The target is mitochondrial oligoribonuclease from Ecdysozoa.

Target sequence: MSQMVGKMGRLVWIDCEMTGLDHEKQTLVEIAVILTDKDLNILDFLANETVKQACPLAGNSVHLDRRFIAKYMPRLDKHLHYRIVDVSTIKELAARWYPKEFKKAPLKRQTHRALDDIRESIEELRYYRSSIFHQ

Starting nanobody, numbered sequentially: QVQLVETGGGSVQAGDSLTLSCAASERIDSILVMGWYRQVPGKEREPVAALFIDTDATNYADSVEGRFTISRDNAKNTMYLRMSSLKPEDTAVYYCAAATLSGSPRLFSYWGQGTQVTVSS

Predicted starting complex, target first:
């Protein structure tokens, strides 16, 4: 139980970089995976195994990534919790209800590298946690 | 830790066929995705083909679809890339790559050393 408590609230961040927009004709360019704890600290993935079905999938517009994973990598899909943490949802709500904070969000470089995109998504969520969420 | 070794590269004429092999140090069924990438000097590596181990689904870059086939032999722990109707534009160093869940932050954490393919006019 104490090991399980220490691992609660962890998120598995995944970004799939594809050629083009048509998922039926896309070729996989890159997949990046980062593990974070409940406070969004990045964890060493090799030293920290995830508990089956305990970690939601996280990212921006991550429902698209989930669809790709479910289609091509069902072992990975079944390992993740069924829920997602989609930073794009938070962004959309911030734009509607917290426009001042939304306008101050960190700029994204849009380098089209999966690892850079994940790190920027984590930073974006950290920004919203500190700016629009209360204790 | 997965080690990958490519073999089968060489020099051929346009229109010829060539088959690349990628031997893995671990059972292929412990891997999520295997793939082939290629690199021309001075350019970034580009994807060629991917094989998703759970489903045996494959996808290919547009430039090679219909000419290249990715496959595997689990008994030999080996992935293949059969290349037919080769063109001078296919000249590159070819790398095999593998992804597992427990690797580094990038899923394609394991790469072979590369094998040269040269296609002459």
């Amino acid at each position: 139980m104490s090991q399980m408590v220490g691992k609660m609230g962890r998120l598995v961040w995944i970004d799939c970089e594809m050629t083009g927009l048509d998922h039926e004709k896309q070729t996989l360019v890159e997949i990046a995976v980062i593990l974070t704890d409940k406070d969004l600290n990045i964890l060493d993935f090799l030293a920290n195994e995830t508990v089956k079905q305990a970690c939601p999938l996280a990212g921006n517009s991550v429902h698209l990534d989930r669809r790709f994973i479910a289609k091509y990598m069902p072992r990975l899909d079944k390992h993740l919790h069924y829920r997602i943490v989609d930073v794009s949802t938070i962004k959309e709500l911030a734009a509607r209800w917290y426009p001042k904070e939304f306008k101050k969000a960190p700029l994204k470089r849009q380098t089209h590298r999966a690892l850079d995109d994940i790190r920027e998504s984590i930073e974006e969520l950290r920004y919203y946690r500190s700016s629009i969420f209360h204790q | 830790q997965v080690q990958l070794v490519e073999t089968g590269g060489g020099s051929v004429q346009a229109g010829d066929s060539l088959t690349l092999s990628c031997a893995a140090s671990e059972r292929i069924d412990s891997i999520l995705v295997m793939g082939w990438y290629r690199q021309v000097p001075g350019k970034e590596r580009e994807p060629v083909a991917a094989l998703f181990i759970d489903t045996d689904a494959t996808n290919y870059a547009d430039s090679v679809e219909g000419r290249f086939t990715i496959s595997r032999d689990n008994a030999k722990n080996t992935m293949y890339l059969r290349m037919s109707s080769l063109k001078p534009e296919d000249t590159a160093v070819y790398y095999c790559a593998a992804a597992t869940l427990s690797g580094s932050p990038r899923l394609f954490s394991y790469w072979g050393q590369g094998t040269q393919v040269t296609v002459s006019s």

All structures and outcomes described here are computed predictions rather than measurements.

## Variant 1

S30T+F52L+D54L+N59D alters the starting design, where binder F52 packs against target L28, F68 and Y72. Binder D54 contacts target P74 and forms a salt bridge and hydrogen bond with R75, while binder S30 and N59 only graze the target.

The change is predicted to be strongly affinity-reducing, and the starting design remains the current lead. No reliable pose emerges. Losing the aromatic ring and the charge pair is a plausible cause.

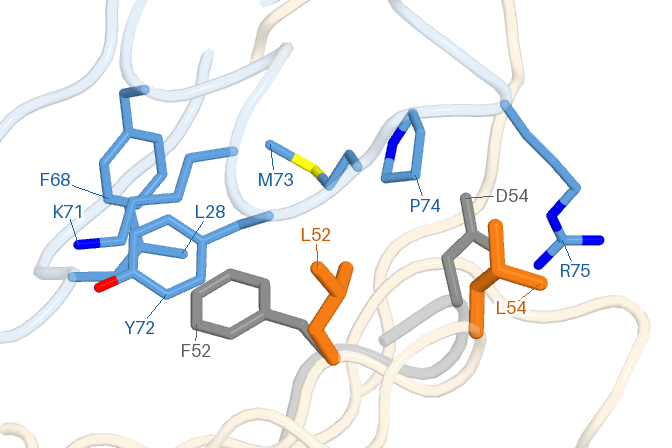
D54L and F52L laid onto the earlier pose near target F68, Y72 and R75, with old side chains gray, new ones orange and target residues blue. Each close-up shows one of several predicted models, with close polar atoms joined by dashes; the description keeps to bonds found in a majority of the models.

## Variant 2

In V33F+T55V+A99L+P105G, the outgoing V33 touches target M73, and T55 touches target Y72 and P74. Binder A99 has no steady partner, and P105 shares a backbone hydrogen bond with target V33.

In the model this looks like an improvement, and it becomes the current lead. The pose shifts: F33 meets target L28 and I31, L99 meets target I31 and M73, and V55 retains the threonine's partners. G105 pairs with the backbone of target T50. Larger nonpolar side chains and a more flexible CDR3 may fit better, although no substitution can be credited alone.

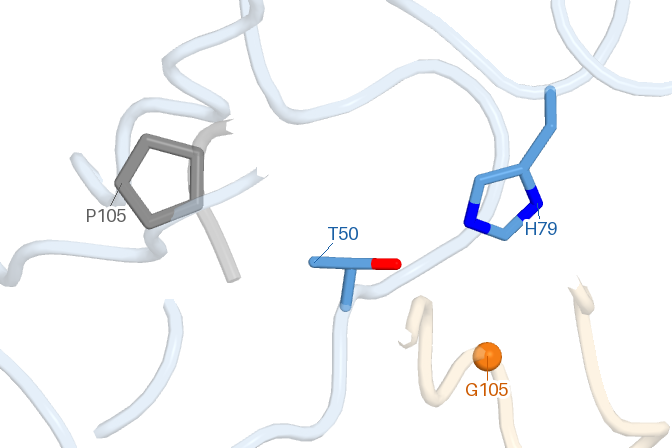
P105G near target T50 and H79, with the old binder laid onto the new pose.

## Variant 3

F33V+L101S shrinks binder F33, which rests on target L28 and I31, and binder L101, which rests on target H79.

Set against the current lead, its predicted binding is far inferior. Binder V33 contacts target M73 instead, and S101 has no lasting contact. The lost hydrophobic packing probably outweighs new CDR3 contacts with target F45 and L46.

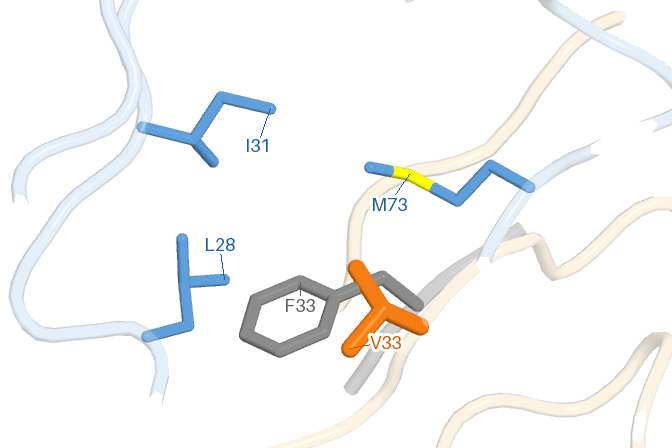
F33V with target L28, I31 and M73.

## Variant 4

F33S+L101V+Y110V again replaces the side chains covering target L28, I31 and H79, along with binder Y110, which brushes target F45.

The computed effect is a large reduction in affinity. Binder V101 still reaches target H79, but S33 only skims target M73 and V110 has no steady partner. Since the H79 contact survives, suspicion falls mainly on the missing ring at binder position 33.

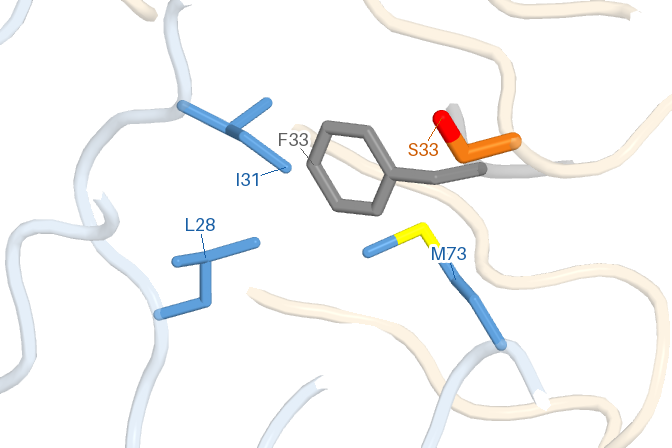
F33S with target L28, I31 and M73.

## Variant 5

F33D+F52W+L107M changes both binder phenylalanines, which between them cover target L28, I31, F68 and Y72. Binder L107 lies against target V33 and L76, with its backbone bonded to target N48.

The prediction looks like a large step backward, and the binder cannot be placed with confidence. A carboxylate facing a nonpolar patch is probably costly, and tryptophan may add crowding.

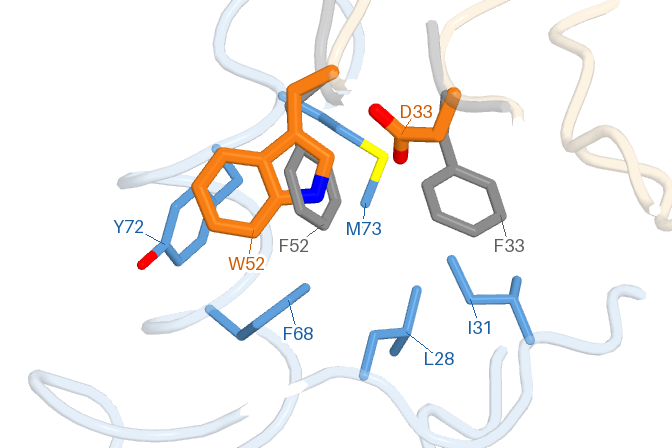
F52W and F33D laid onto the earlier pose near target L28, I31, F68 and Y72.

## Variant 6

N59V+S104H+R106E replaces binder N59, which contacts target T27, S104, which grazes target E49 and T50, and R106, which forms a salt bridge with target E49.

Compared with the current lead, modelled binding is inferior. V59 adds contact with target L28, and H104 remains marginal. E106 stays against target E49, so an attractive pair becomes two neighbouring acids, the likeliest source of the decline.

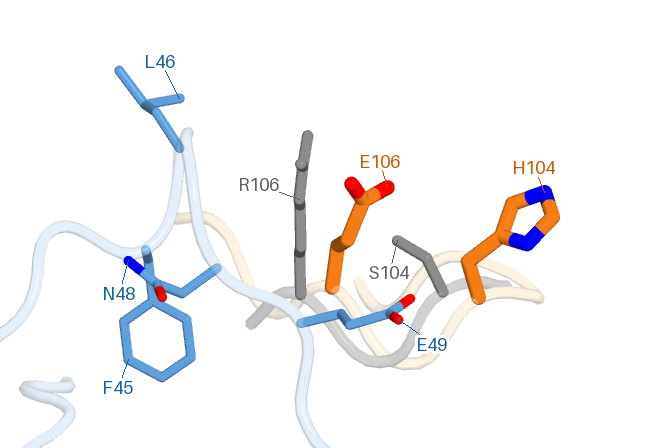
R106E and S104H with target F45, L46, N48 and E49.

## Variant 7

F33N+D54K+G105R+L107P affects the binder ring on target L28 and I31, the salt bridge to target R75, and the CDR3 residues whose backbones bond to target T50 and N48.

This combination is expected to reduce affinity sharply. Without a dependable pose, the causes can only be inferred. Lysine would face a like charge, arginine would restrict the backbone more than glycine, and proline lacks an amide hydrogen to donate. Asparagine also gives up the ring's nonpolar surface.

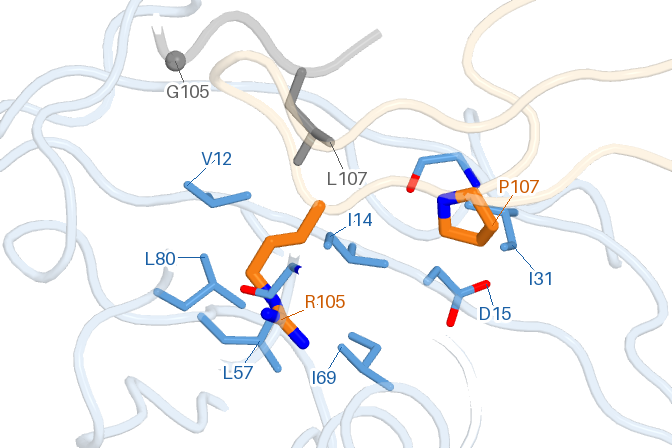
G105R and L107P laid onto the earlier pose near target V12, I31, L76 and L80.

## Variant 8

In I31L+F52M+L99G+G105A, binder I31 and G105 initially make backbone hydrogen bonds to target R75 and T50, respectively. F52 covers target L28, F68 and Y72, and L99 covers target I31 and M73.

Computationally, this looks like a major setback, with no trustworthy pose. Removing the leucine side chain may leave a cavity, and methionine may be a poor substitute for a flat ring among aromatic neighbours.

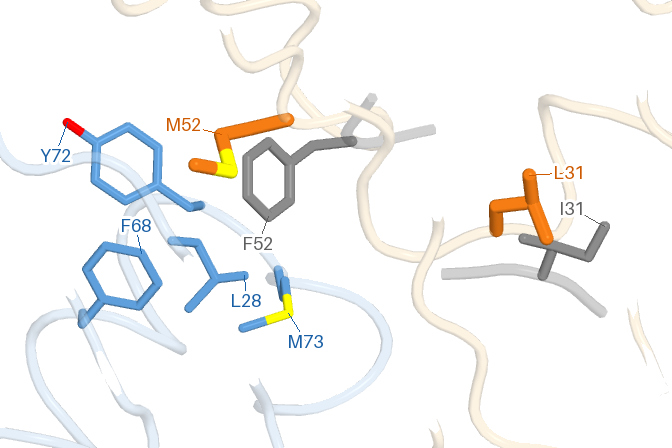
F52M and I31L with target L28, F68, Y72 and M73.

## Variant 9

A57K+S102G changes binder A57, which touches target Y72, and binder S102, which has no stable target contact.

Its predicted binding is superior to that of the current lead, which it replaces. K57 still lies against target Y72, and G102 remains without a partner. Elsewhere, binder P47, L99 and S104 gain contacts with target T19, V33 and E49, respectively. The substituted residues' own contacts do not explain the gain, which may reflect a small loop adjustment.

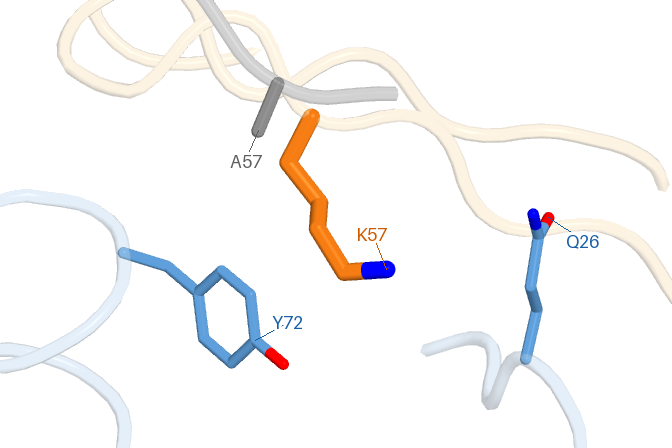
A57K with target Q26 and Y72.

## Variant 10

N59Q+R106Y+F108L replaces binder N59 beside target T27, R106 against target E49, and F108 against target F45 and L46.

For the modelled complex, the change is affinity-reducing. Q59 gains hydrogen bonds to target Y72 and the Q26 backbone, and Y106 contacts target N48 and E49. However, L108 keeps only target F45, and binder Y37 loses its bond to the target V29 backbone. These losses, with the removal of a positive charge near E49, may outweigh the new bonds.

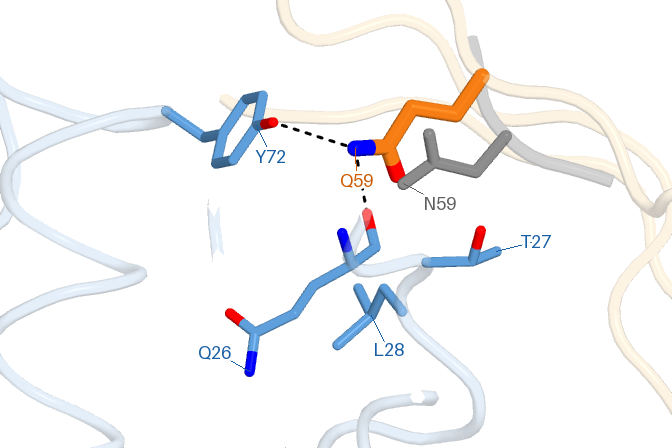
N59Q with target Q26, T27, L28 and Y72.

## Variant 11

D29Y+I31W+S109F introduces aromatic side chains. Beforehand, binder D29 has no steady contact, binder I31 bonds through its backbone to target R75, and S109 brushes target V33.

The predicted result looks like a step backward. Y29 finds no partner, and W31 simply retains the backbone bond. F109 reaches target I31, but binder Y37 again loses its bond to target V29. The added bulk may displace the framework while contributing little packing.

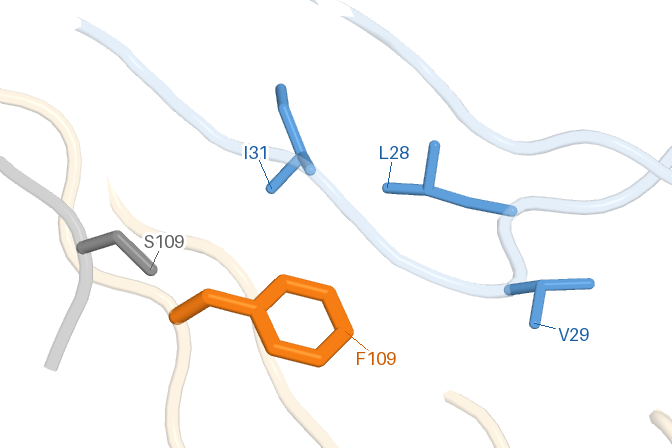
S109F with target L28, V29 and I31.

## Variant 12

F33I+S104D alters binder F33, which in the current lead sits on target V29 and I31, and S104, which contacts target E49.

Against that lead, computed binding is much weaker. I33 contacts target I31 and M73, D104 brings a negative charge close to target E49, and binder Y37 loses its hold on target V29 and E30. Repulsion and the different shape of a branched side chain could both contribute.

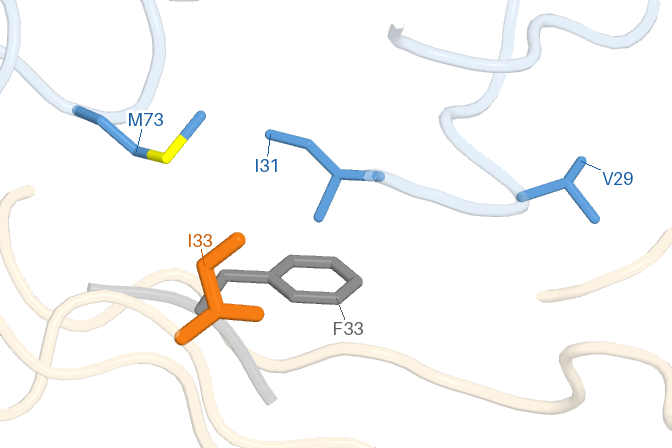
F33I with target V29, I31 and M73.

## Variant 13

In L32A+L107I+S109N, the original L32 contacts target M73, R75 and L76. Binder L107 contacts target V33, F45 and L76, and S109 lightly touches target V33.

The combination is predicted to be affinity-enhancing and becomes the current lead. A32 retains only target M73, I107 fits against target V12, V33 and L76, and N109 hydrogen-bonds to the target I31 backbone. Binder F52 and Y110 also gain target M73 and F45, respectively. The new bond and rearranged packing plausibly more than repay the contacts lost at position 32.

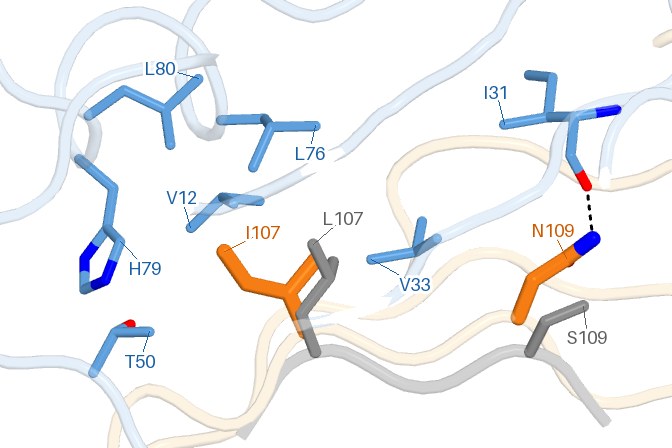
L107I and S109N with target V12, I31, V33 and L76.

## Variant 14

I53R+L99Y+F108I+Y110I replaces binder I53, which skims target R75, and L99, which lies on target I31 and M73. Binder F108 and Y110 both contact target F45.

In the prediction this looks like a large step backward, and no reliable pose is found. Tyrosine may be too large or polar at position 99, while the isoleucines remove aromatic packing and the arginine may repel target R75.

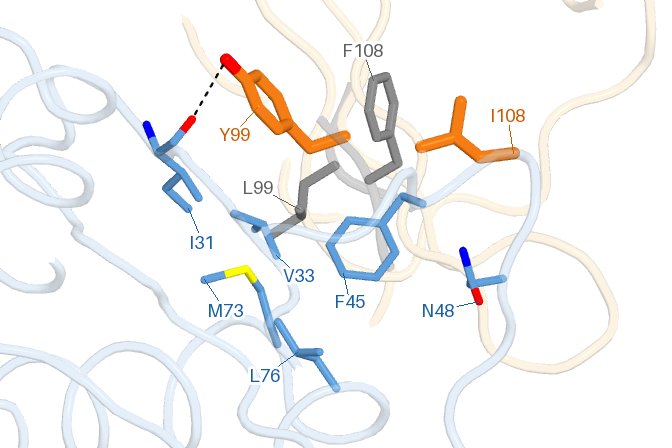
L99Y and F108I with target I31, V33, F45 and M73.

## Variant 15

F33Y+D54L adds a hydroxyl to the binder ring on target I31. It also replaces the aspartate that lies along target M73, P74 and R75 and pairs with that arginine.

Set against the current lead, predicted binding is far inferior. Y33 still contacts target I31, and L54 contacts target P74 and R75, but the salt bridge and hydrogen bond to R75 disappear. Binder I31 and N59 also lose their bonds to target R75 and T27. Loss of this polar network is the likely cause, although a penalty from the hydroxyl cannot be excluded.

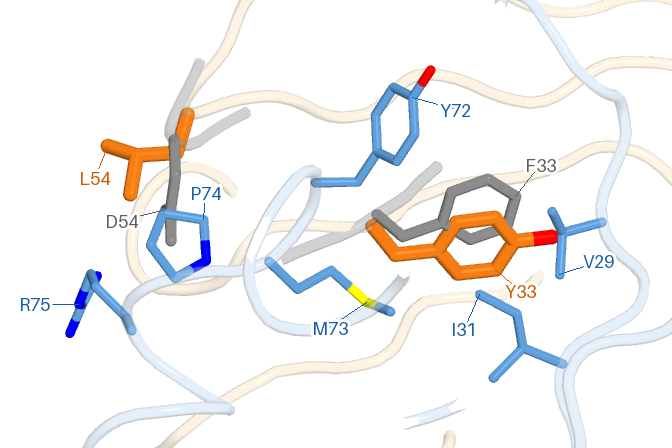
D54L and F33Y with target I31, M73, P74 and R75.

## Final design and target preferences

The best design is variant 13, which carries V33F+T55V+A99L+P105G, A57K+S102G and L32A+L107I+S109N. Its interface is confidently modelled, and its predicted binding is far better than that of the starting design.

Final sequence: QVQLVETGGGSVQAGDSLTLSCAASERIDSIAFMGWYRQVPGKEREPVAALFIDVDKTNYADSVEGRFTISRDNAKNTMYLRMSSLKPEDTAVYYCAALTLGGSGRIFNYWGQGTQVTVSS

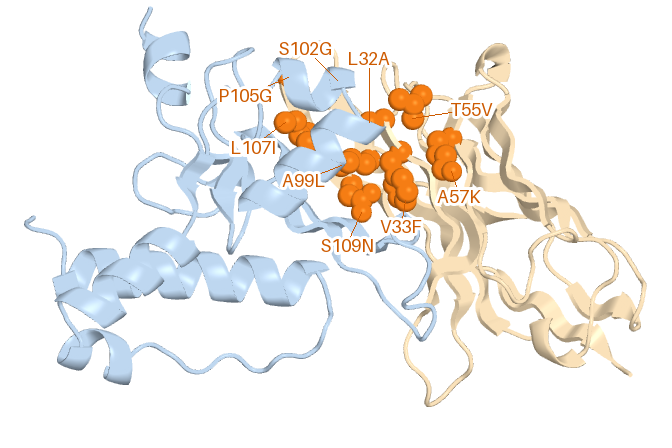
The final complex, with the target pale blue, the binder pale orange and side chains that differ from the start shown as orange spheres.

Because substitutions always come in groups, preferences at single positions are inferences. The predictions favor a hydrophobic centre, with binder F33 and L99 over target I31 and M73, and binder F52 against target F68 and Y72. In CDR3, they favor an aliphatic residue at 107 against target V12, V33 and L76, and aromatic residues at 108 and 110 beside target F45.

Around this centre, they favor complementary charges, with binder D54 at target R75 and binder R106 at target E49. They also favor hydrogen bonds to the target backbone, from binder Y37 to V29, from a flexible G105 to T50, and from N109 to I31.

The predictions argue against acidic residues at binder positions 104 and 106, removal of the carboxylate at 54, and changes that dislodge binder Y37. Replacing the central hydrophobic residues also appears risky: every variant that gives up binder F33, F52 or L99 is predicted to bind far less well.